Our target was the Xre family antitoxin component of a toxin-antitoxin system from Kingella oralis.

Target sequence: MATRKATMPPLKPIRNEAEYRAALAVLSRFFDSNPDAASQESSDYHEALAALVEQYEAAHYPINDRP

Starting nanobody, numbered sequentially along its chain: QVQLVESGGGSVQAGGSLRLSCAASGNLLKGYRVGWFRQAPGKEREGVAALRPFSGKTYYADSVKGRFTVSLDNAKNTVYLQMNSLKPEDTALYYCAAAPWSSPPGYFGEDSYDYWGQGTQVTVSA

Predicted starting complex, target first:
């Protein structure tokens, strides 16, 4: 697998900022590519990826109310 | 890329309810994080609620928990803020804001949002 257009890399836990940003890039491409027309497989994959992203964010990006 | 228009503001007496709308055009909200902010006269703008439309996760400031609820209508590409048990201190200009999922979150930090509506006024009289 050498293509730069891999749209659904294997799901893994997100352990660091580089992996987090890579996951964000995958989701960004999905949202830019007309997600309403996506296959069920693609939709399910990106929902699962979003859950992993949100888990990382909960641990590393606390909700800020105000300074 | 996305344009936001708030509506539904108005004047109510304390204890009343209002529902604000944030209608989006130009792109689907599911690719964004959405926040509601408010600015009272003489005060800094503060976040009050946030939503991730794709996952449905919601976040609330402590000052509005239990009184305010965010929701999404995907078919209308619109986020709502239901405000119940309103108090005079809720008087403010209310804004909706959006940022793409490509940005790290700061749900209540205004610097974390790229797109803003022009605001809708809410006035709560004692």
């Amino acid at each position: 697998m050498a293509t730069r257009k891999a749209t659904m890399p294997p799901l893994k836990p997100i352990r660091n900022e580089a992996e987090y940003r890579a996951a964000l890039a995958v989701l960004s491409r999905f949202f830019d590519s007309n997600p309403d027309a996506a296959s069920q497989e693609s939709s399910d994959y990106h929902e699962a990826l979003a859950a992993l992203v949100e888990q990382y964010e909960a641990a590393h990006y606390p909700i800020n109310d105000r300074p | 890329q996305v344009q936001l228009v708030e509506s539904g503001g108005g004047s109510v007496q304390a204890g009343g309810s209002l529902r604000l709308s944030c209608a989006a055009s130009g792109n689907l909200l599911k690719g964004y994080r959405v926040g509601w902010f408010r600015q009272a006269p003489g005060k800094e703008r503060e976040g009050v609620a946030a939503l991730r439309p794709f996952s449905g996760k919601t976040y609330y400031a402590d000052s509005v928990k239990g009184r305010f609820t965010v929701s999404l209508d995907n078919a209308k590409n619109t986020v709502y803020l239901q405000m119940n048990s309103l108090k005079p201190e809720d008087t403010a200009l209310y804004y909706c804001a959006a940022a793409p999922w490509s940005s790290p979150p700061g749900y209540f930090g205004e610097d974390s949002y790229d797109y803003w509506g022009q605001g809708t006024q809410v006035t709560v009289s004692a």

Every structure and binding outcome here was computed rather than measured.

We began with G31F in CDR1: a far worse binder, by prediction. The binder's Gly31 had only grazed the target's Phe31, and with phenylalanine in its place the nanobody could not be placed reliably. Perhaps there was no room for a ring, or the loop needed glycine's flexibility.

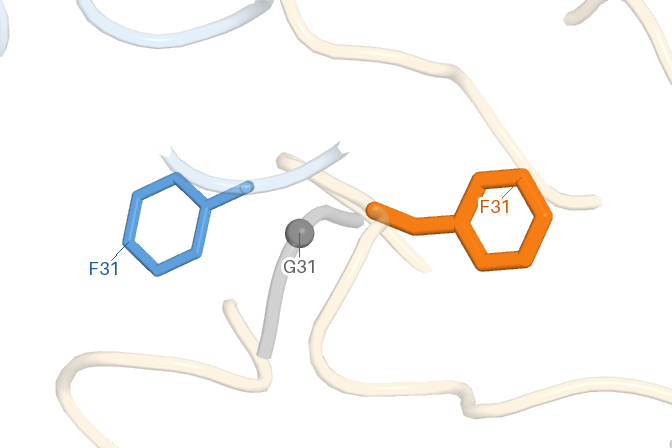
G31F beside target Phe31, with the old side chain gray, the new one orange and target residues blue. Throughout, dashed lines are the polar contacts of just the one model drawn; the text follows the consensus of the predictions, so the two can differ.

The predicted outcome for K57T in CDR2, compared with the starting design, was a gain. Lysine had rested against the target's Glu54, whereas threonine hydrogen-bonded to it, so a short hydroxyl side chain seemed to suit that carboxylate better. Although the binder's Pro104 loosened from target Tyr61, we carried Thr57 forward.

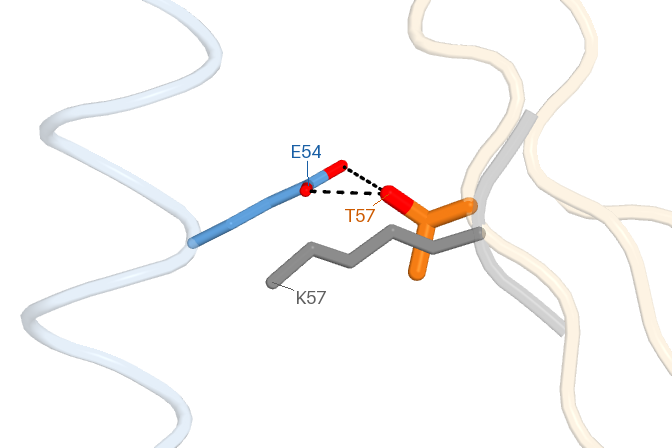
K57T beside target Glu54.

Introduced into this binder, S55D, Y59F and F108I were a large setback for predicted binding. Ser55 had hydrogen-bonded to target Glu54, Tyr59 had leaned on target Ile63, and Phe108 had met target Asn64 and Asp65. No trustworthy complex emerged afterward. Aspartate may have repelled Glu54, but this step could not separate the replacements.

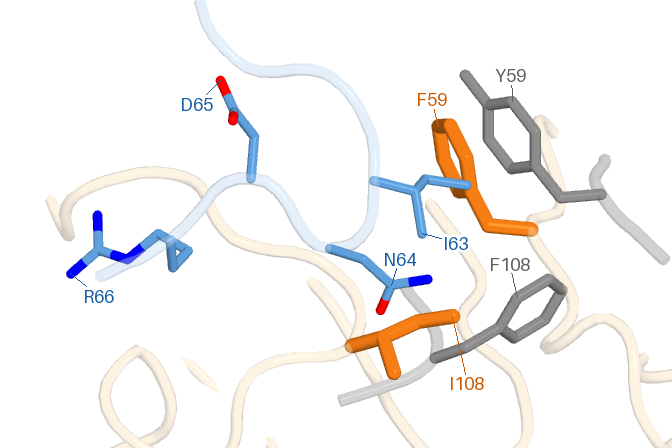
F108I and Y59F near target Ile63, Asn64 and Asp65.

Next came L28T, K30S and S102D: a much poorer binder in the model. Leu28 and Lys30 had covered the target's Pro35 and Asp36, with lysine supplying a salt bridge to the aspartate. The small polar substitutes gave that up, and the binder's Trp101 left target Glu54. Asp102 reached target Ser28, apparently too little compensation.

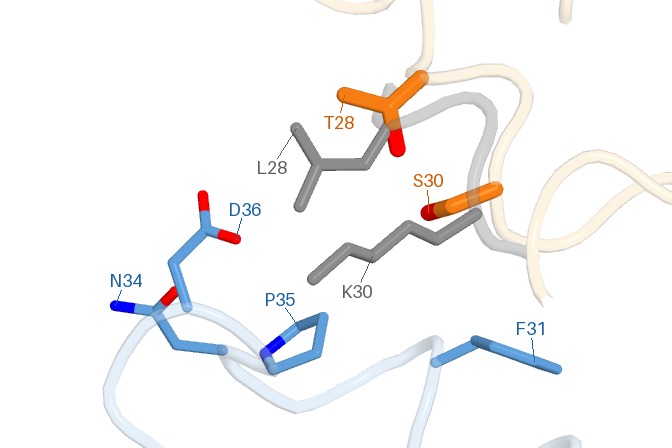
K30S and L28T near target Phe31, Pro35 and Asp36.

For G106Y in CDR3, the computed result against the best design so far was a wash. Glycine had made no lasting contact, while tyrosine lay against the target's Tyr61, Asp65, Arg66 and Pro67. The contacts did not explain why that extra surface bought nothing, and we kept glycine.

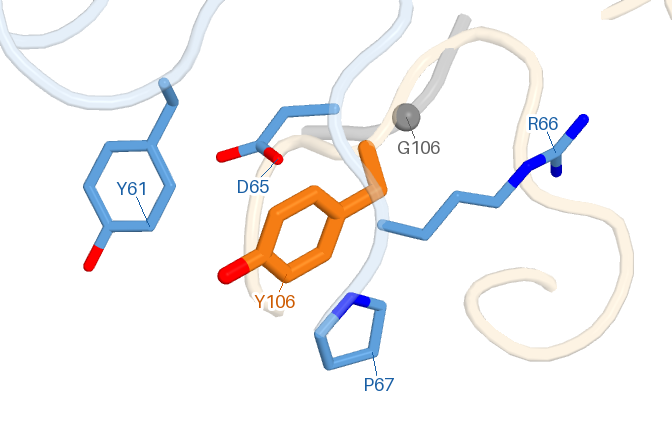
G106Y with target Tyr61, Asp65, Arg66 and Pro67.

Made together, L28F, K30T and F54Y set predicted binding back. Tyr54 kept phenylalanine's place among the target's Phe30, Phe31, His46, Glu47 and Ala50, adding a hydrogen bond to the Glu47 backbone. CDR1, however, lost its hold on target Pro35 and Asp36, a plausible source of the decline.

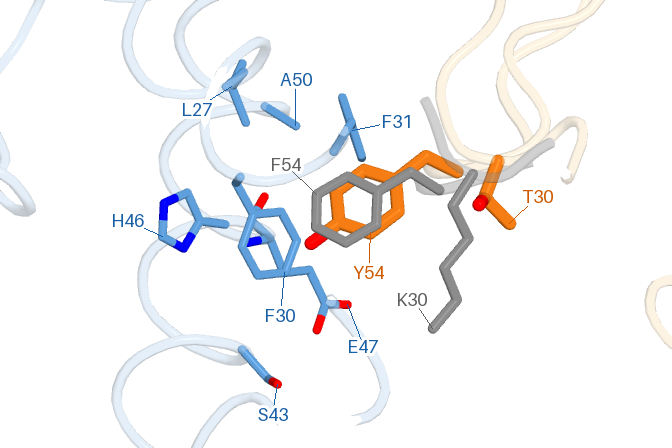
F54Y and K30T near target Phe30, Phe31, His46 and Glu47.

Then G31H with F54Y: a far worse predicted binder. Histidine settled against the target's Phe31 and Pro35, while Tyr54 again bonded to the target's Glu47 backbone but lost target Phe30. The added contacts did not account for the drop, though it fitted a need for glycine at binder position 31.

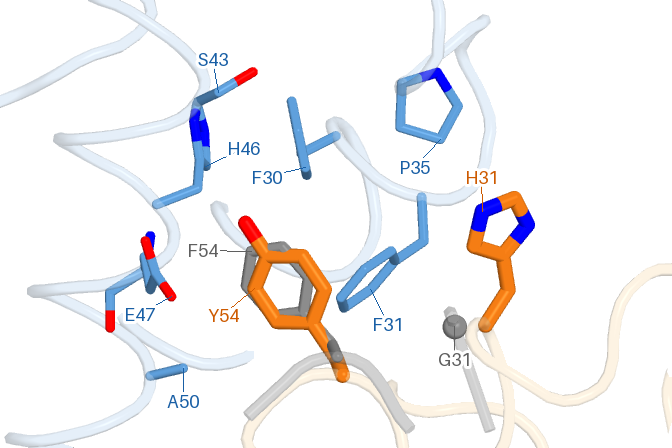
F54Y and G31H near target Phe30, Phe31, Pro35 and Glu47.

The modelled outcome for F54M with F108L was a heavy loss. The binder's Phe54 had nestled among the target's Phe30, Phe31 and His46, and its Phe108 had lain along target Asn64 and Asp65. Without those rings, no dependable arrangement was found, suggesting that at least one site needed a broad, flat side chain.

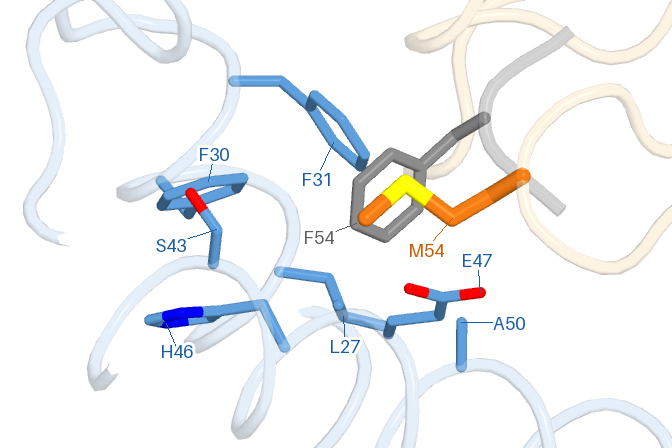
F54M among target Phe30, Phe31, His46 and Ala50.

On its own, F108Y was a setback for expected binding. Phenylalanine had sat against the target's Asn64 and Asp65, with a hydrogen bond joining its backbone to that of Asn64. Tyrosine moved to target Ile63, the nanobody shifted, and the binder's Tyr107 lost Ile63. The added hydroxyl seemed incompatible with the earlier fit.

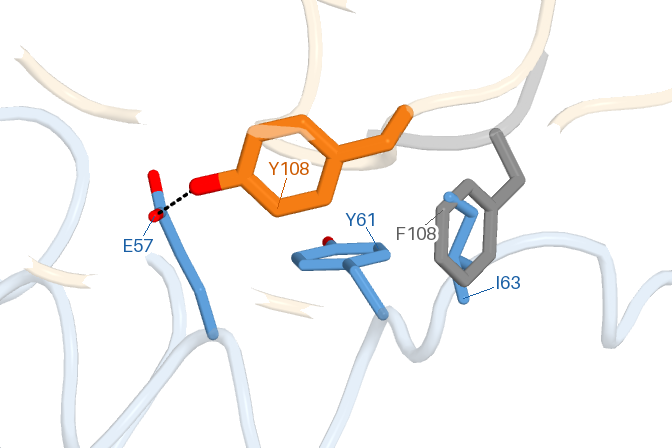
F108Y near target Glu57, Tyr61 and Ile63, with the old binder overlaid on the new pose.

We moved to R52Y, F54T and W101M: a much weaker binder, as computed. Arg52's salt bridges to the target's Glu54 and Glu57 gave way to a tyrosine hydrogen bond with Glu57. Thr54 covered less of the target's aromatic patch, and Met101 merely brushed the surface where tryptophan had engaged target Leu27, Phe31 and Ala50. The nanobody shifted and found other contacts, which presumably could not replace the lost charge and bulk.

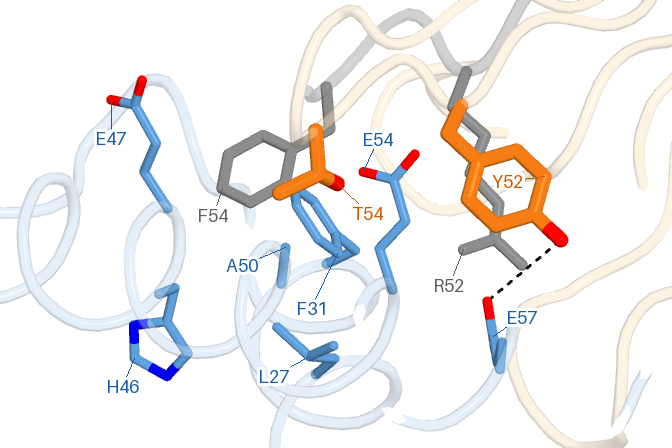
F54T and R52Y near target Phe31, Ala50, Glu54 and Glu57.

Against the best design so far, the prediction for G31D with P104R was a large loss. Gly31 and Pro104 had only skimmed the target's Phe31 and Tyr61, respectively, and the new complex was too uncertain to read. Glycine and proline both influence backbone shape, so the loops themselves may have suffered.

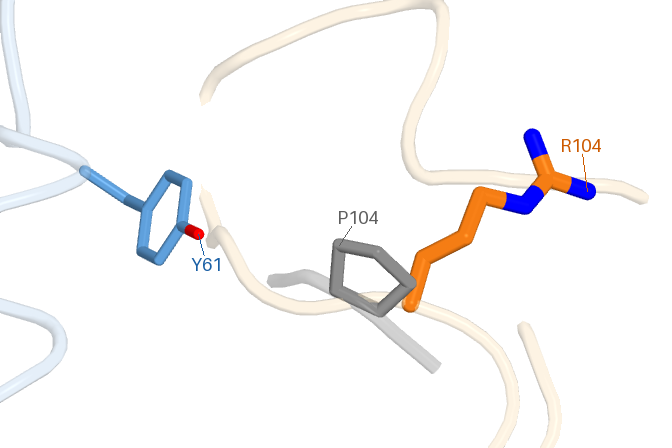
P104R beside target Tyr61.

In combination, L28F, S55I and P104I hurt modelled binding. Phe28 kept only a faint touch on target Asp36, while Ile104 met target Tyr61. Ile55 pressed against target Glu54 without serine's hydrogen bond, and that glutamate lost its salt bridge to the binder's Arg52 and its contact with Trp101. A greasy neighbor probably suited the carboxylate poorly.

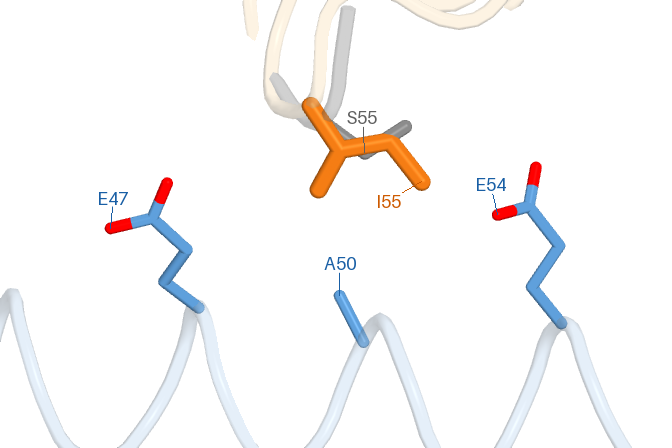
S55I near target Glu47, Ala50 and Glu54.

Another step brought K30Y, G31Q and F108T: a far worse binder in the prediction. Tyr30 gave up lysine's salt bridge to target Asp36, Gln31 leaned on target Phe31, and Thr108 left target Asn64 and Asp65 for Ile63. Any of these could have contributed, and the best design so far still carried only K57T.

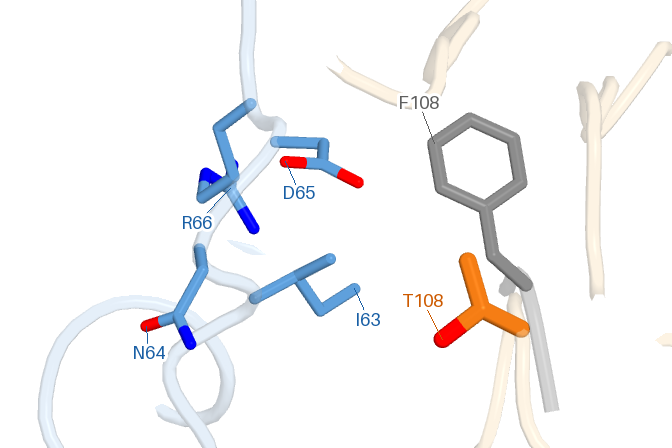
F108T near target Ile63, Asn64 and Asp65.

The computed outcome for S55T with Y107A, relative to that design, was a gain. Thr55 preserved the hydrogen bond to target Glu54 and also fitted snugly against it, while Ala107 still reached target Ile63 without a ring. Threonine's extra methyl group may have helped, though neither replacement was tested alone. Both went forward.

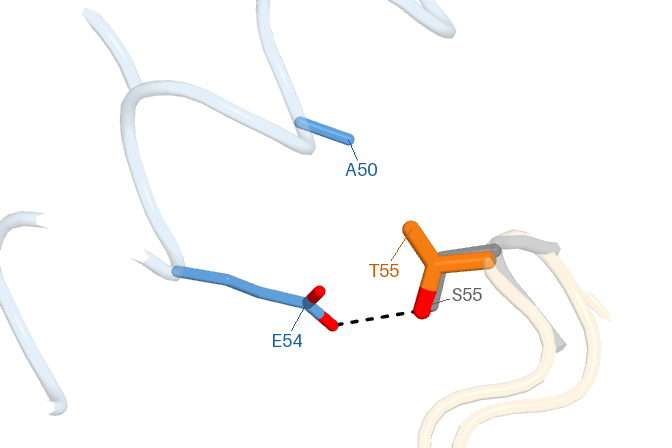
S55T beside target Ala50 and Glu54.

Added to this new background, P105S, G106Y and A107F were a setback for predicted binding. Pro105 had rested on the target's Glu57 and Tyr61; serine hydrogen-bonded to target Tyr20 and Glu57 but let go of Tyr61. Tyr106 met target Tyr61 and Asp65, Phe107 missed target Ile63, and the binder's Trp101 lost target Val53 and Glu54. Losing proline's rigidity may have rearranged CDR3.

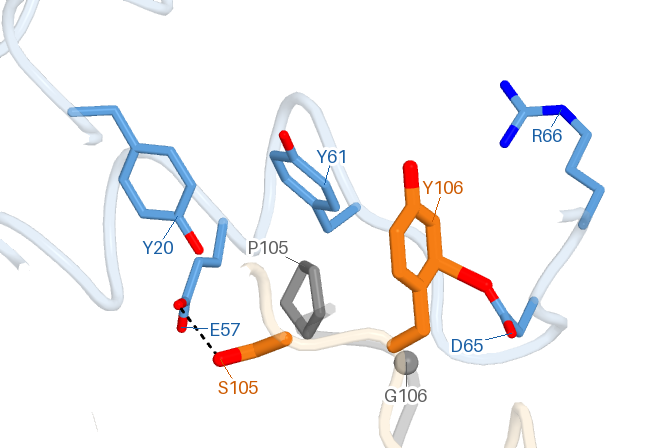
P105S and G106Y near target Tyr20, Glu57, Tyr61 and Asp65.

Then came K30R, G106Y and A107F: a better predicted binder. Arginine traded lysine's salt bridge with target Asp36 for hydrogen bonds to the backbone of target Phe30, Phe31 and Ser33, while lying against Phe31 and Pro35. Its branched guanidinium group is well suited to gathering backbone carbonyls. With Pro105 present, Tyr106 met target Tyr61 and Phe107 held target Ile63. The credit belonged to the set, and we kept all three.

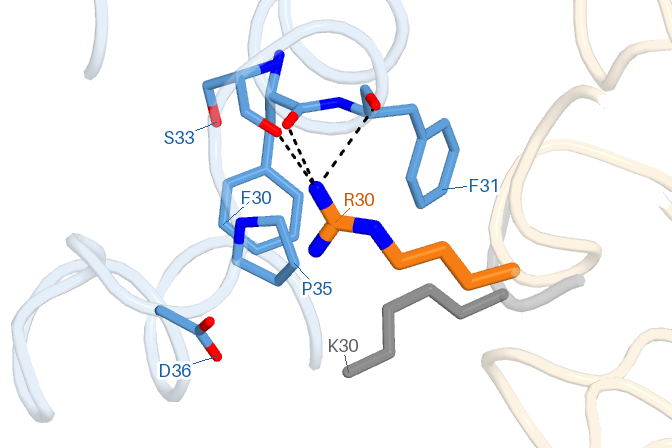
K30R with target Phe30, Phe31, Ser33, Pro35 and Asp36.

For L28V with Y106S, the expected result against the best design so far was a loss. Valine dropped leucine's light touch on target Pro35, and serine lost tyrosine's contact with target Tyr61. The binder's Arg30 also turned to target Asp36, releasing the backbone of Phe30 and Ser33. Either shortened side chain might have been responsible.

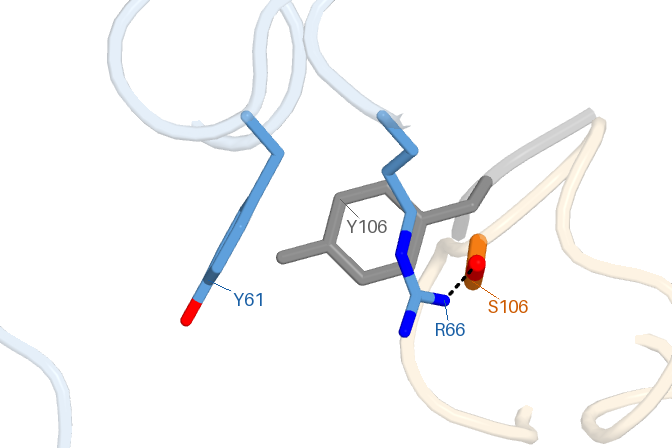
Y106S near target Tyr61 and Arg66.

Introduced alone, P105L was a severe setback for computed binding. Proline had fitted against the target's Glu57 and Tyr61, but leucine found no stable partner, and the binder's Arg30 again exchanged backbone bonds for target Asp36. Hydrophobicity alone seemed insufficient; proline's compact ring probably shaped the loop as well.

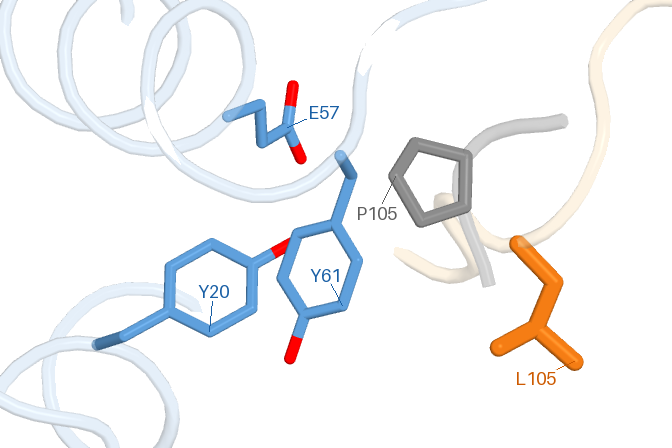
P105L near target Tyr20, Glu57 and Tyr61.

The best design overall carried K30R, S55T, K57T, G106Y and Y107F. It was predicted to bind far better than the starting nanobody, with a confidently modelled interface.

Final sequence: QVQLVESGGGSVQAGGSLRLSCAASGNLLRGYRVGWFRQAPGKEREGVAALRPFTGTTYYADSVKGRFTVSLDNAKNTVYLQMNSLKPEDTALYYCAAAPWSSPPYFFGEDSYDYWGQGTQVTVSA

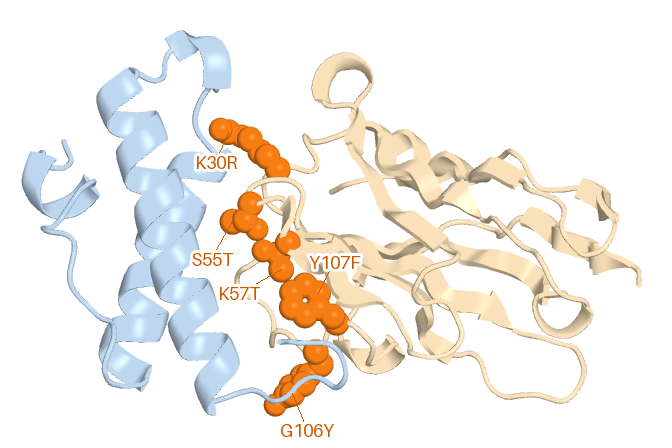
The whole final complex, with the target pale blue, the binder pale orange and side chains that differ from the start as orange spheres.

So what did this target want? The predictions favored large aromatics, the binder's Phe54 and Trp101, on the hydrophobic patch around target Phe31 and Ala50. At the target's acidic Glu54 and Glu57, they favored the binder's positive Arg52, with the small hydroxyl residues Thr55 and Thr57 bonding to Glu54. The binder's Arg30 engaged the target backbone around Phe31, while its Tyr59, Pro105, Tyr106, Phe107 and Phe108 laid rings along the target loop from Tyr61 to Asp65, although alanine also served at 107.

The predictions argued most directly against replacing the binder's Gly31, Pro105 or Phe108. Less certainly, because those replacements came in groups, they disfavored removing the positive charge at binder position 30 or 52, stripping the rings from 54 or 101, and putting an acidic or purely greasy side chain at 55. They tended to favor new contacts only when the established core stayed in place.